Varying a minibinder against a DUF2200 domain-containing protein

The surface covered by the binder on this DUF2200 domain-containing protein was made of helices and neighbouring loops, with hydrophobic side chains lying among charged ones. The binder, 90 residues long, met it with beta strands and their loops. Nothing was measured at the bench: all structures and effects on binding were computed.

Target sequence: MASASRRGPSGAPAHRPLNRASMDKKPRIFTMSFGSVYPLYVQKAAKKGRTKEEVDEIVAWLTGYSGAQLQRAIDAAVDFETFFAHAPRMNPNAGLITGVVCGVRVEDVADPLMQKIRYLDKLIDELAKGKKMASILRQ

Starting binder sequence: SEELLKTVTKEGFTVTVKRDGDIATVIIVDPDGNVTTVIVDKSKAVGGYLFVEVLLPNGELVIFINGFFLFFILFDENDNEVIEDTLLVQ

Each mutant was built from the baseline, meaning the best binder design so far, and compared with it.

L87S/L88M/Q90K changed the binder's final strand and tail. L87 had grazed target L40, L88 had rested on target Q43 and K44, and Q90 had made a backbone hydrogen bond to that same lysine. The predicted verdict was a large loss, and the baseline stayed. No reliable pose emerged, so the damage could not be traced to any one mutation.

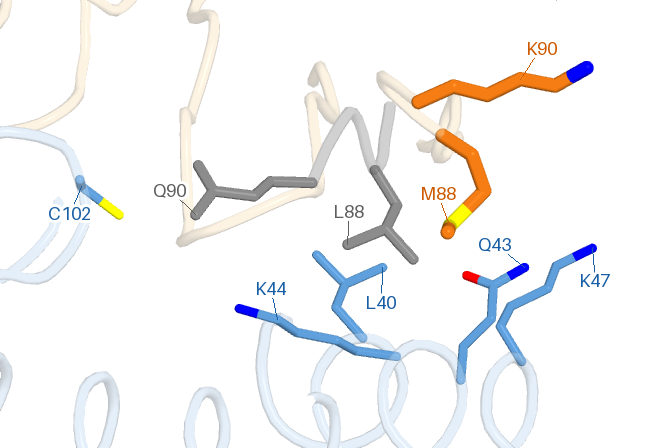
L88M and Q90K are shown near target Q43 and K44, with old side chains gray, new ones orange and target residues blue. In every panel, a dashed line is a polar contact in that particular model; some don't hold up in repeat predictions, and the text doesn't count them.

F51N/F75W/L88Y altered three strands. F51 had lain against target L18 and R20, F75 had no lasting contact, and L88 had touched target Q43 and K44. Grafting these onto the baseline greatly loosened its predicted grip, and they were dropped. The complex could not be modelled with confidence, leaving no contacts to explain why.

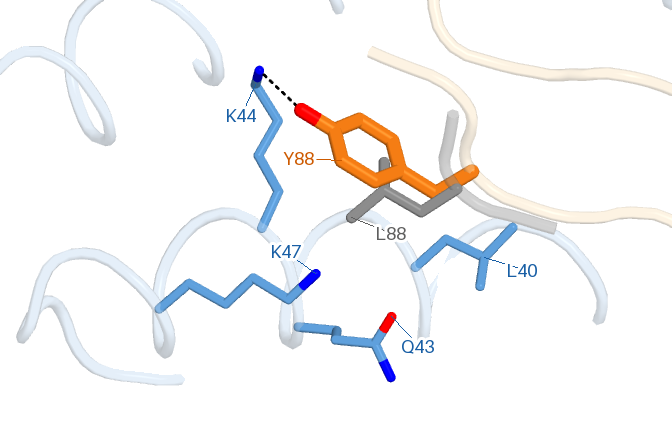
L88Y is shown with target L40, Q43, K44 and K47.

V62W/F68D/D79I replaced a strand residue touching target L18 and two loop residues. F68 had nestled among target Y41, K44, V101, C102, D121 and D125, while D79 had met target R7. Binding was predicted to be much weaker, and the mutant was set aside. Its pose was uncertain, though an aspartate near the target's aspartates might have been repelled.

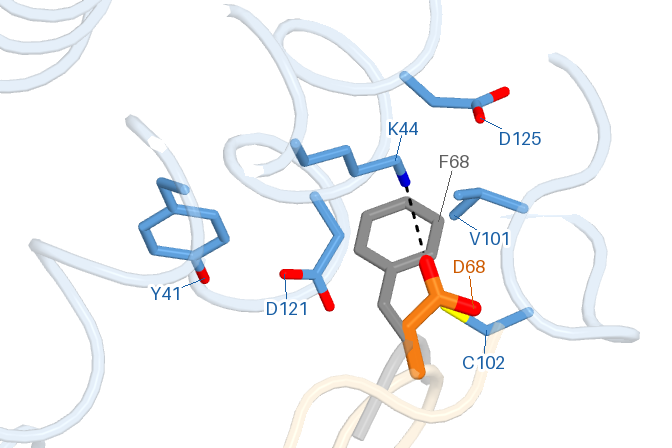
F68D is shown among target Y41, K44, D121 and D125.

G48S/E60H/F68Q put a neutral amide in that pocket. Binder G48, in a loop, had skimmed target C102, V104 and R118, and binder E60 had no regular partner. The computed verdict was a heavy loss, with no dependable pose and no change of baseline. Losing the aromatic ring may have mattered, as may adding a side chain where glycine approached the target.

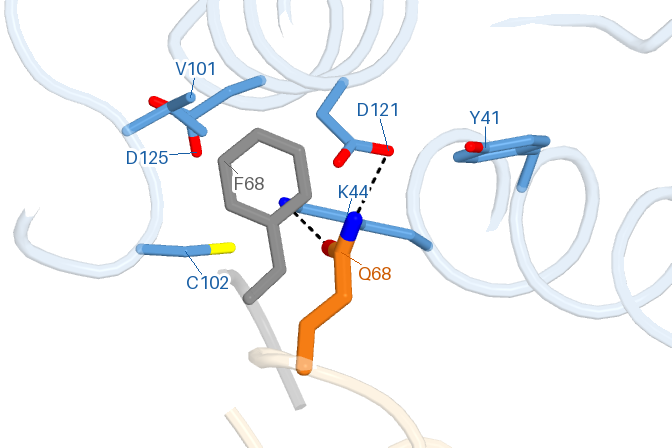
F68Q is shown with target Y41, K44, V101 and C102.

Y49G/F68L/L87E placed leucine in the pocket and replaced two strand residues, Y49 at the fringe of target R118 and L87 at the fringe of target L40. Together they sharply loosened the modelled grip and were discarded. No trustworthy pose was found. Leucine may have filled the pocket poorly, or glycine may have destabilized its strand.

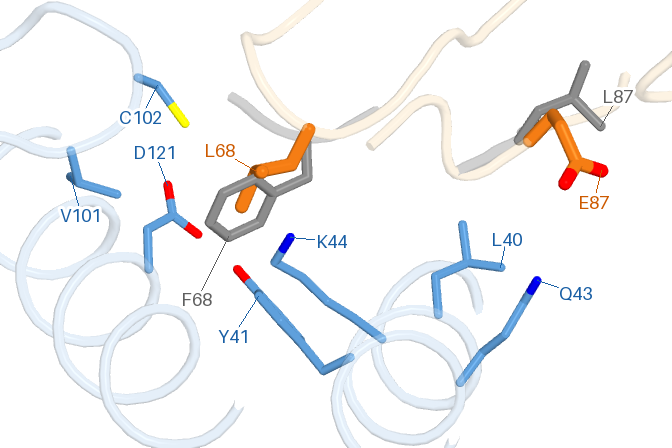
F68L and L87E are laid onto the earlier design's pose, near target L40, Y41 and K44.

T86V exchanged a hydroxyl for a methyl on the final strand, where threonine had touched target M32 and L40. Predicted binding improved, and this mutant became the baseline. In a shifted pose, V86 sat against target S36 and L40, binder E53 formed a salt bridge with target R16, and binder F71 moved from target R28 to I29. Valine probably suited this greasy patch while preserving the branched shape that strands favor.

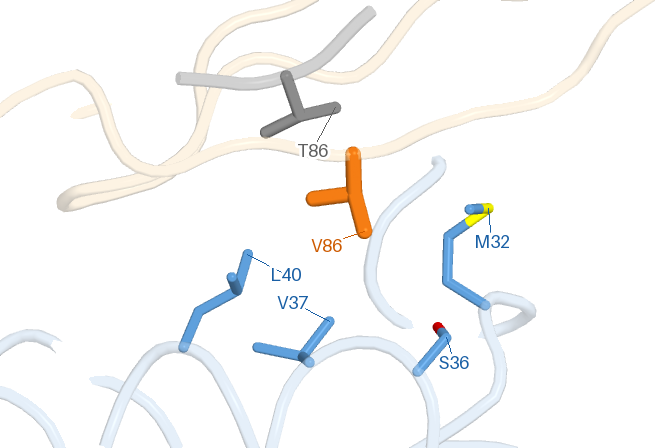
T86V is shown with target M32, S36, V37 and L40.

F64I removed a ring that had projected from a strand onto target R28 and M32. The predicted verdict was neutral, so the baseline stood. I64 still reached R28, and the pose adjusted to bring binder V62 and F75 against target M23 and binder F71 back to R28. Those contacts may have offset the smaller side chain.

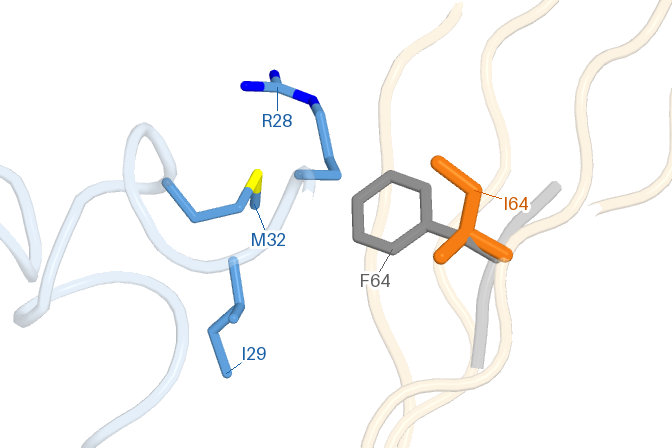
F64I is shown beside target R28, I29 and M32.

F51K/I73R/L87V added two positive charges to the strands. In this baseline F51 had no persistent contact, I73 leaned on target R28, and L87 brushed target L40. Grafting the set on improved the predicted grip, and all three were carried forward. The pose moved, K51 formed a salt bridge with target D24, and binder E53 lost its bridge to target R16. R73 lay against R28 despite their like charges, while V87 remained marginal. The new charge pair was a plausible source of the gain, but no mutant isolated it.

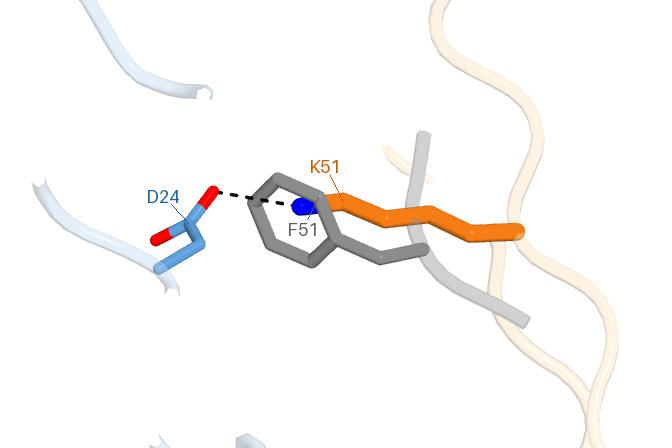
F51K is shown with target D24.

I27T/L55Q/F68M combined two strand positions lacking stable contacts with the pocket phenylalanine. Binding was predicted to weaken, and the mutant was rejected. M68 kept target Y41, K44, C102 and D121 but missed V101 and D125, while Q55 only skirted target R6, R7 and G8. As the pose shifted, binder L88 left target Q43 and binder Q90 reached C102. A flexible chain probably filled the pocket less well than a ring, although the other mutations may have contributed.

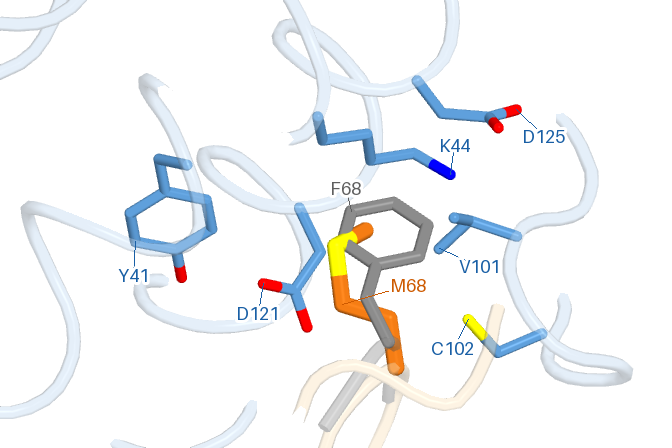
F68M is shown among target Y41, V101, C102 and D125.

F64E put an acid where phenylalanine had rested on target R28. The computed verdict was a gain, giving a new baseline. E64 still lay along R28 and also hydrogen-bonded to its backbone. In the adjusted pose, binder G48 made a backbone hydrogen bond to target R118, and binder Y49 and E53 met target P27 and S22 respectively, though binder N66 left target I29. Since isoleucine had been neutral here on an earlier baseline, the benefit likely came from glutamate's polar chemistry more than from removing the ring.

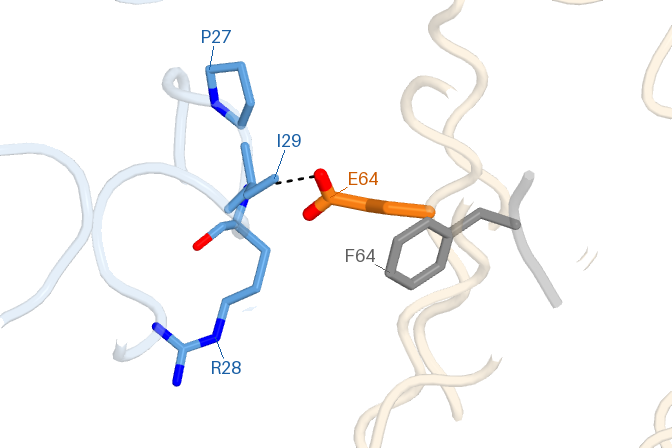
F64E is shown with target P27, R28 and I29.

F75P replaced a strand residue that by now touched target A21. Adding it loosened the predicted grip, so phenylalanine stayed. P75 made no sustained contact, and the altered pose lost a salt bridge between binder D79 and target R16. Proline lacks the backbone amide hydrogen used in strand pairing and may have distorted the sheet.

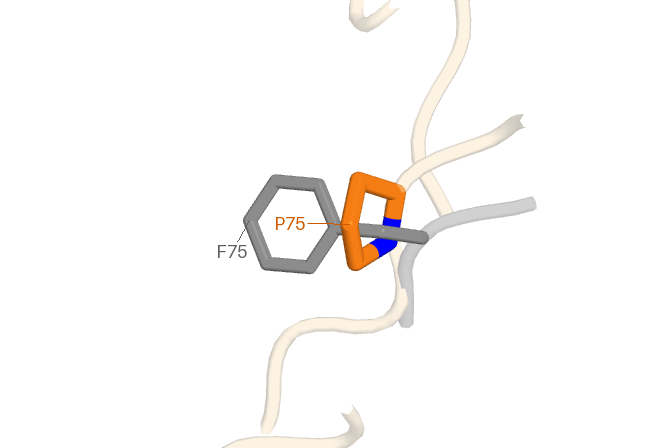
F75P is shown with the old binder laid onto the new pose and no target residue near enough to draw.

F71W enlarged a ring on the same strand that had covered target I29, M32 and V37. Modelled binding weakened, and the baseline was kept. W71 retained I29 and M32 but traded V37 for R28. Binder E60 and D79 gained salt bridges to target R20, while binder E53 left target S22. The bulkier ring probably nudged the binder into a less favorable position.

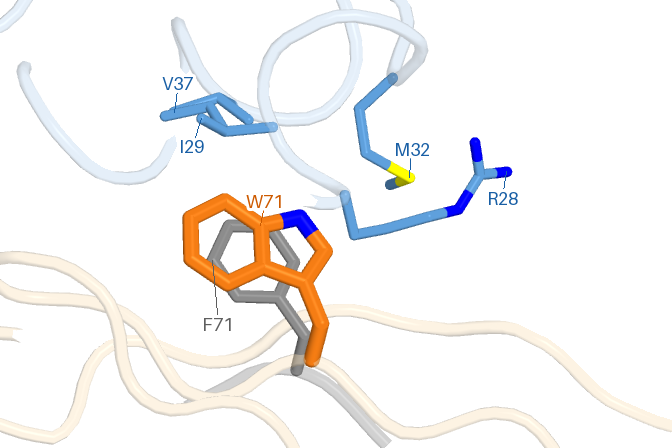
F71W is shown with target R28, I29, M32 and V37.

N66D/E84Y/L88S changed three strand residues. N66 had hydrogen-bonded to target R118, E84 had formed a salt bridge with target R28, and L88 had pressed on target Q43 and K44. The predicted verdict was a large loss, and none was retained. D66 paired with R118, Y84 met target M32, and S88 touched target L40. Binder E64 picked up a bridge to R28, but binder G47 and G48 lost their backbone bonds to R118, and binder Y49 left target P27. The new salt bridges apparently could not repay the lost interactions, though the blame could not be divided.

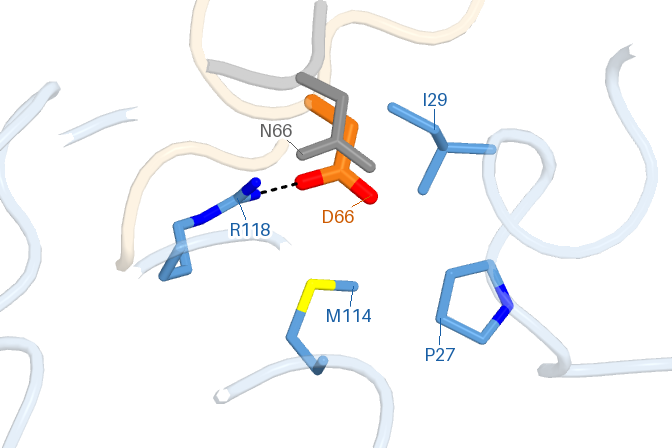
N66D is shown near target P27, I29, M114 and R118.

E53Y replaced a strand glutamate lying against target S22. Grafting it on left the expected grip about the same, and it was not adopted. Y53 settled on target R20 and A21, and the shifted pose paired binder K51 with target D24 and binder E60 with R20. This looked like an exchange of contacts of similar worth.

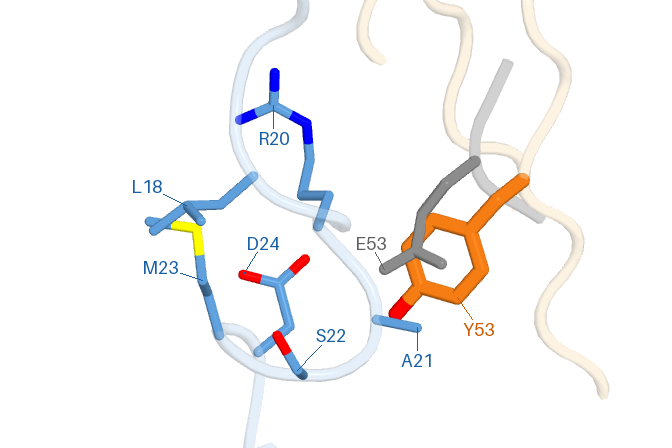
E53Y is shown with target R20, A21 and S22.

G59Y added a large side chain at a strand position with no consistent target contact. Predicted binding was essentially unchanged, as was the baseline. Y59 found no steady partner either, which probably explained the indifference.

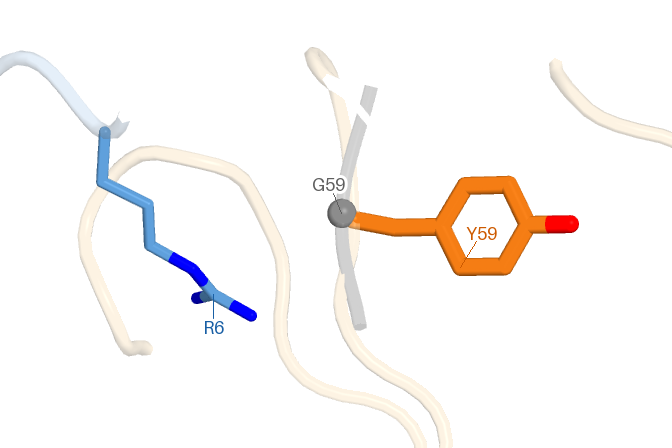
G59Y is shown near target R6, with the old binder laid onto the new pose.

L56A/N58L/F71V changed a strand residue and a loop residue without regular contacts, along with the ring covering target I29, M32 and V37. The computed verdict was neutral, and the baseline held. A56 and L58 stayed out of the interface, and V71 touched only M32. The contacts did not explain why the reduced packing cost so little.

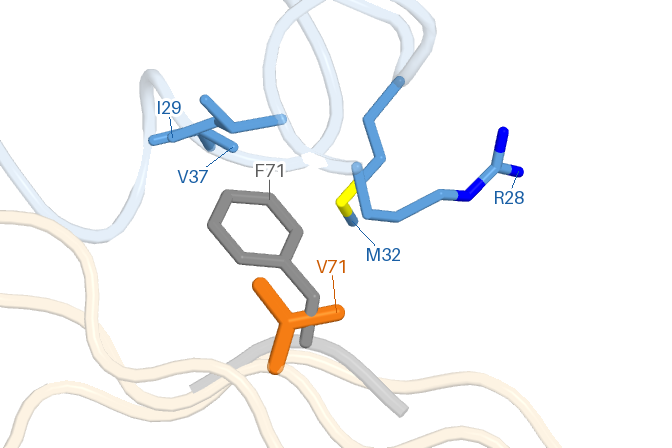
F71V is shown with target R28, I29, M32 and V37.

The best design overall carried F51K/F64E/I73R/T86V/L87V. It was predicted to bind far better than the start, and its interface was modelled with confidence.

Final binder sequence: SEELLKTVTKEGFTVTVKRDGDIATVIIVDPDGNVTTVIVDKSKAVGGYLKVEVLLPNGELVIEINGFFLFFRLFDENDNEVIEDVVLVQ

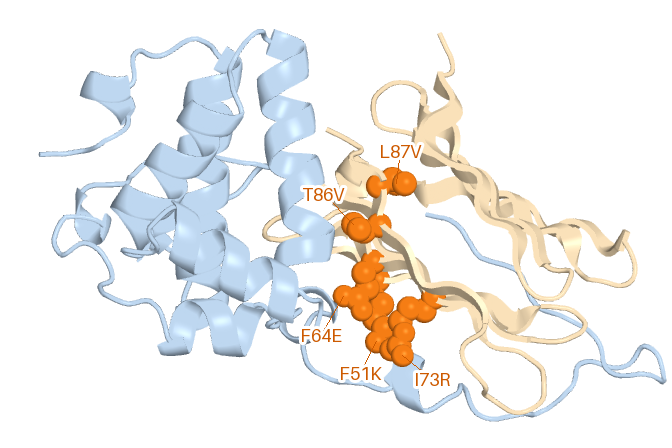
The whole final complex is shown with the target pale blue, the binder pale orange and side chains that differ from the start as orange spheres.

The predictions favored a hydrophobic center with polar partners around it. On the binder, that meant phenylalanine at 68 in the pocket around target Y41 and C102, valine at 86 against target M32 and L40, and leucine at 88 along target Q43 and K44. Every mutant altering 68 or 88 fared worse, though each carried other mutations. Binder F69, never varied, covered target V37, L40 and Y41, and position 71 suited a hydrophobic side chain no larger than phenylalanine.

Around that center, the predictions favored binder E64 beside target R28 and, as part of a group, binder K51 near target D24, whose backbone it hydrogen-bonded in the final model. The best design also held target R118 through binder G47, G48 and N66, target R28 through binder E84, and target R16 through binder E60, E77 and D79. The predictions argued against tryptophan at 71, proline at 75, and giving up established packing and backbone hydrogen bonds in return for new salt bridges.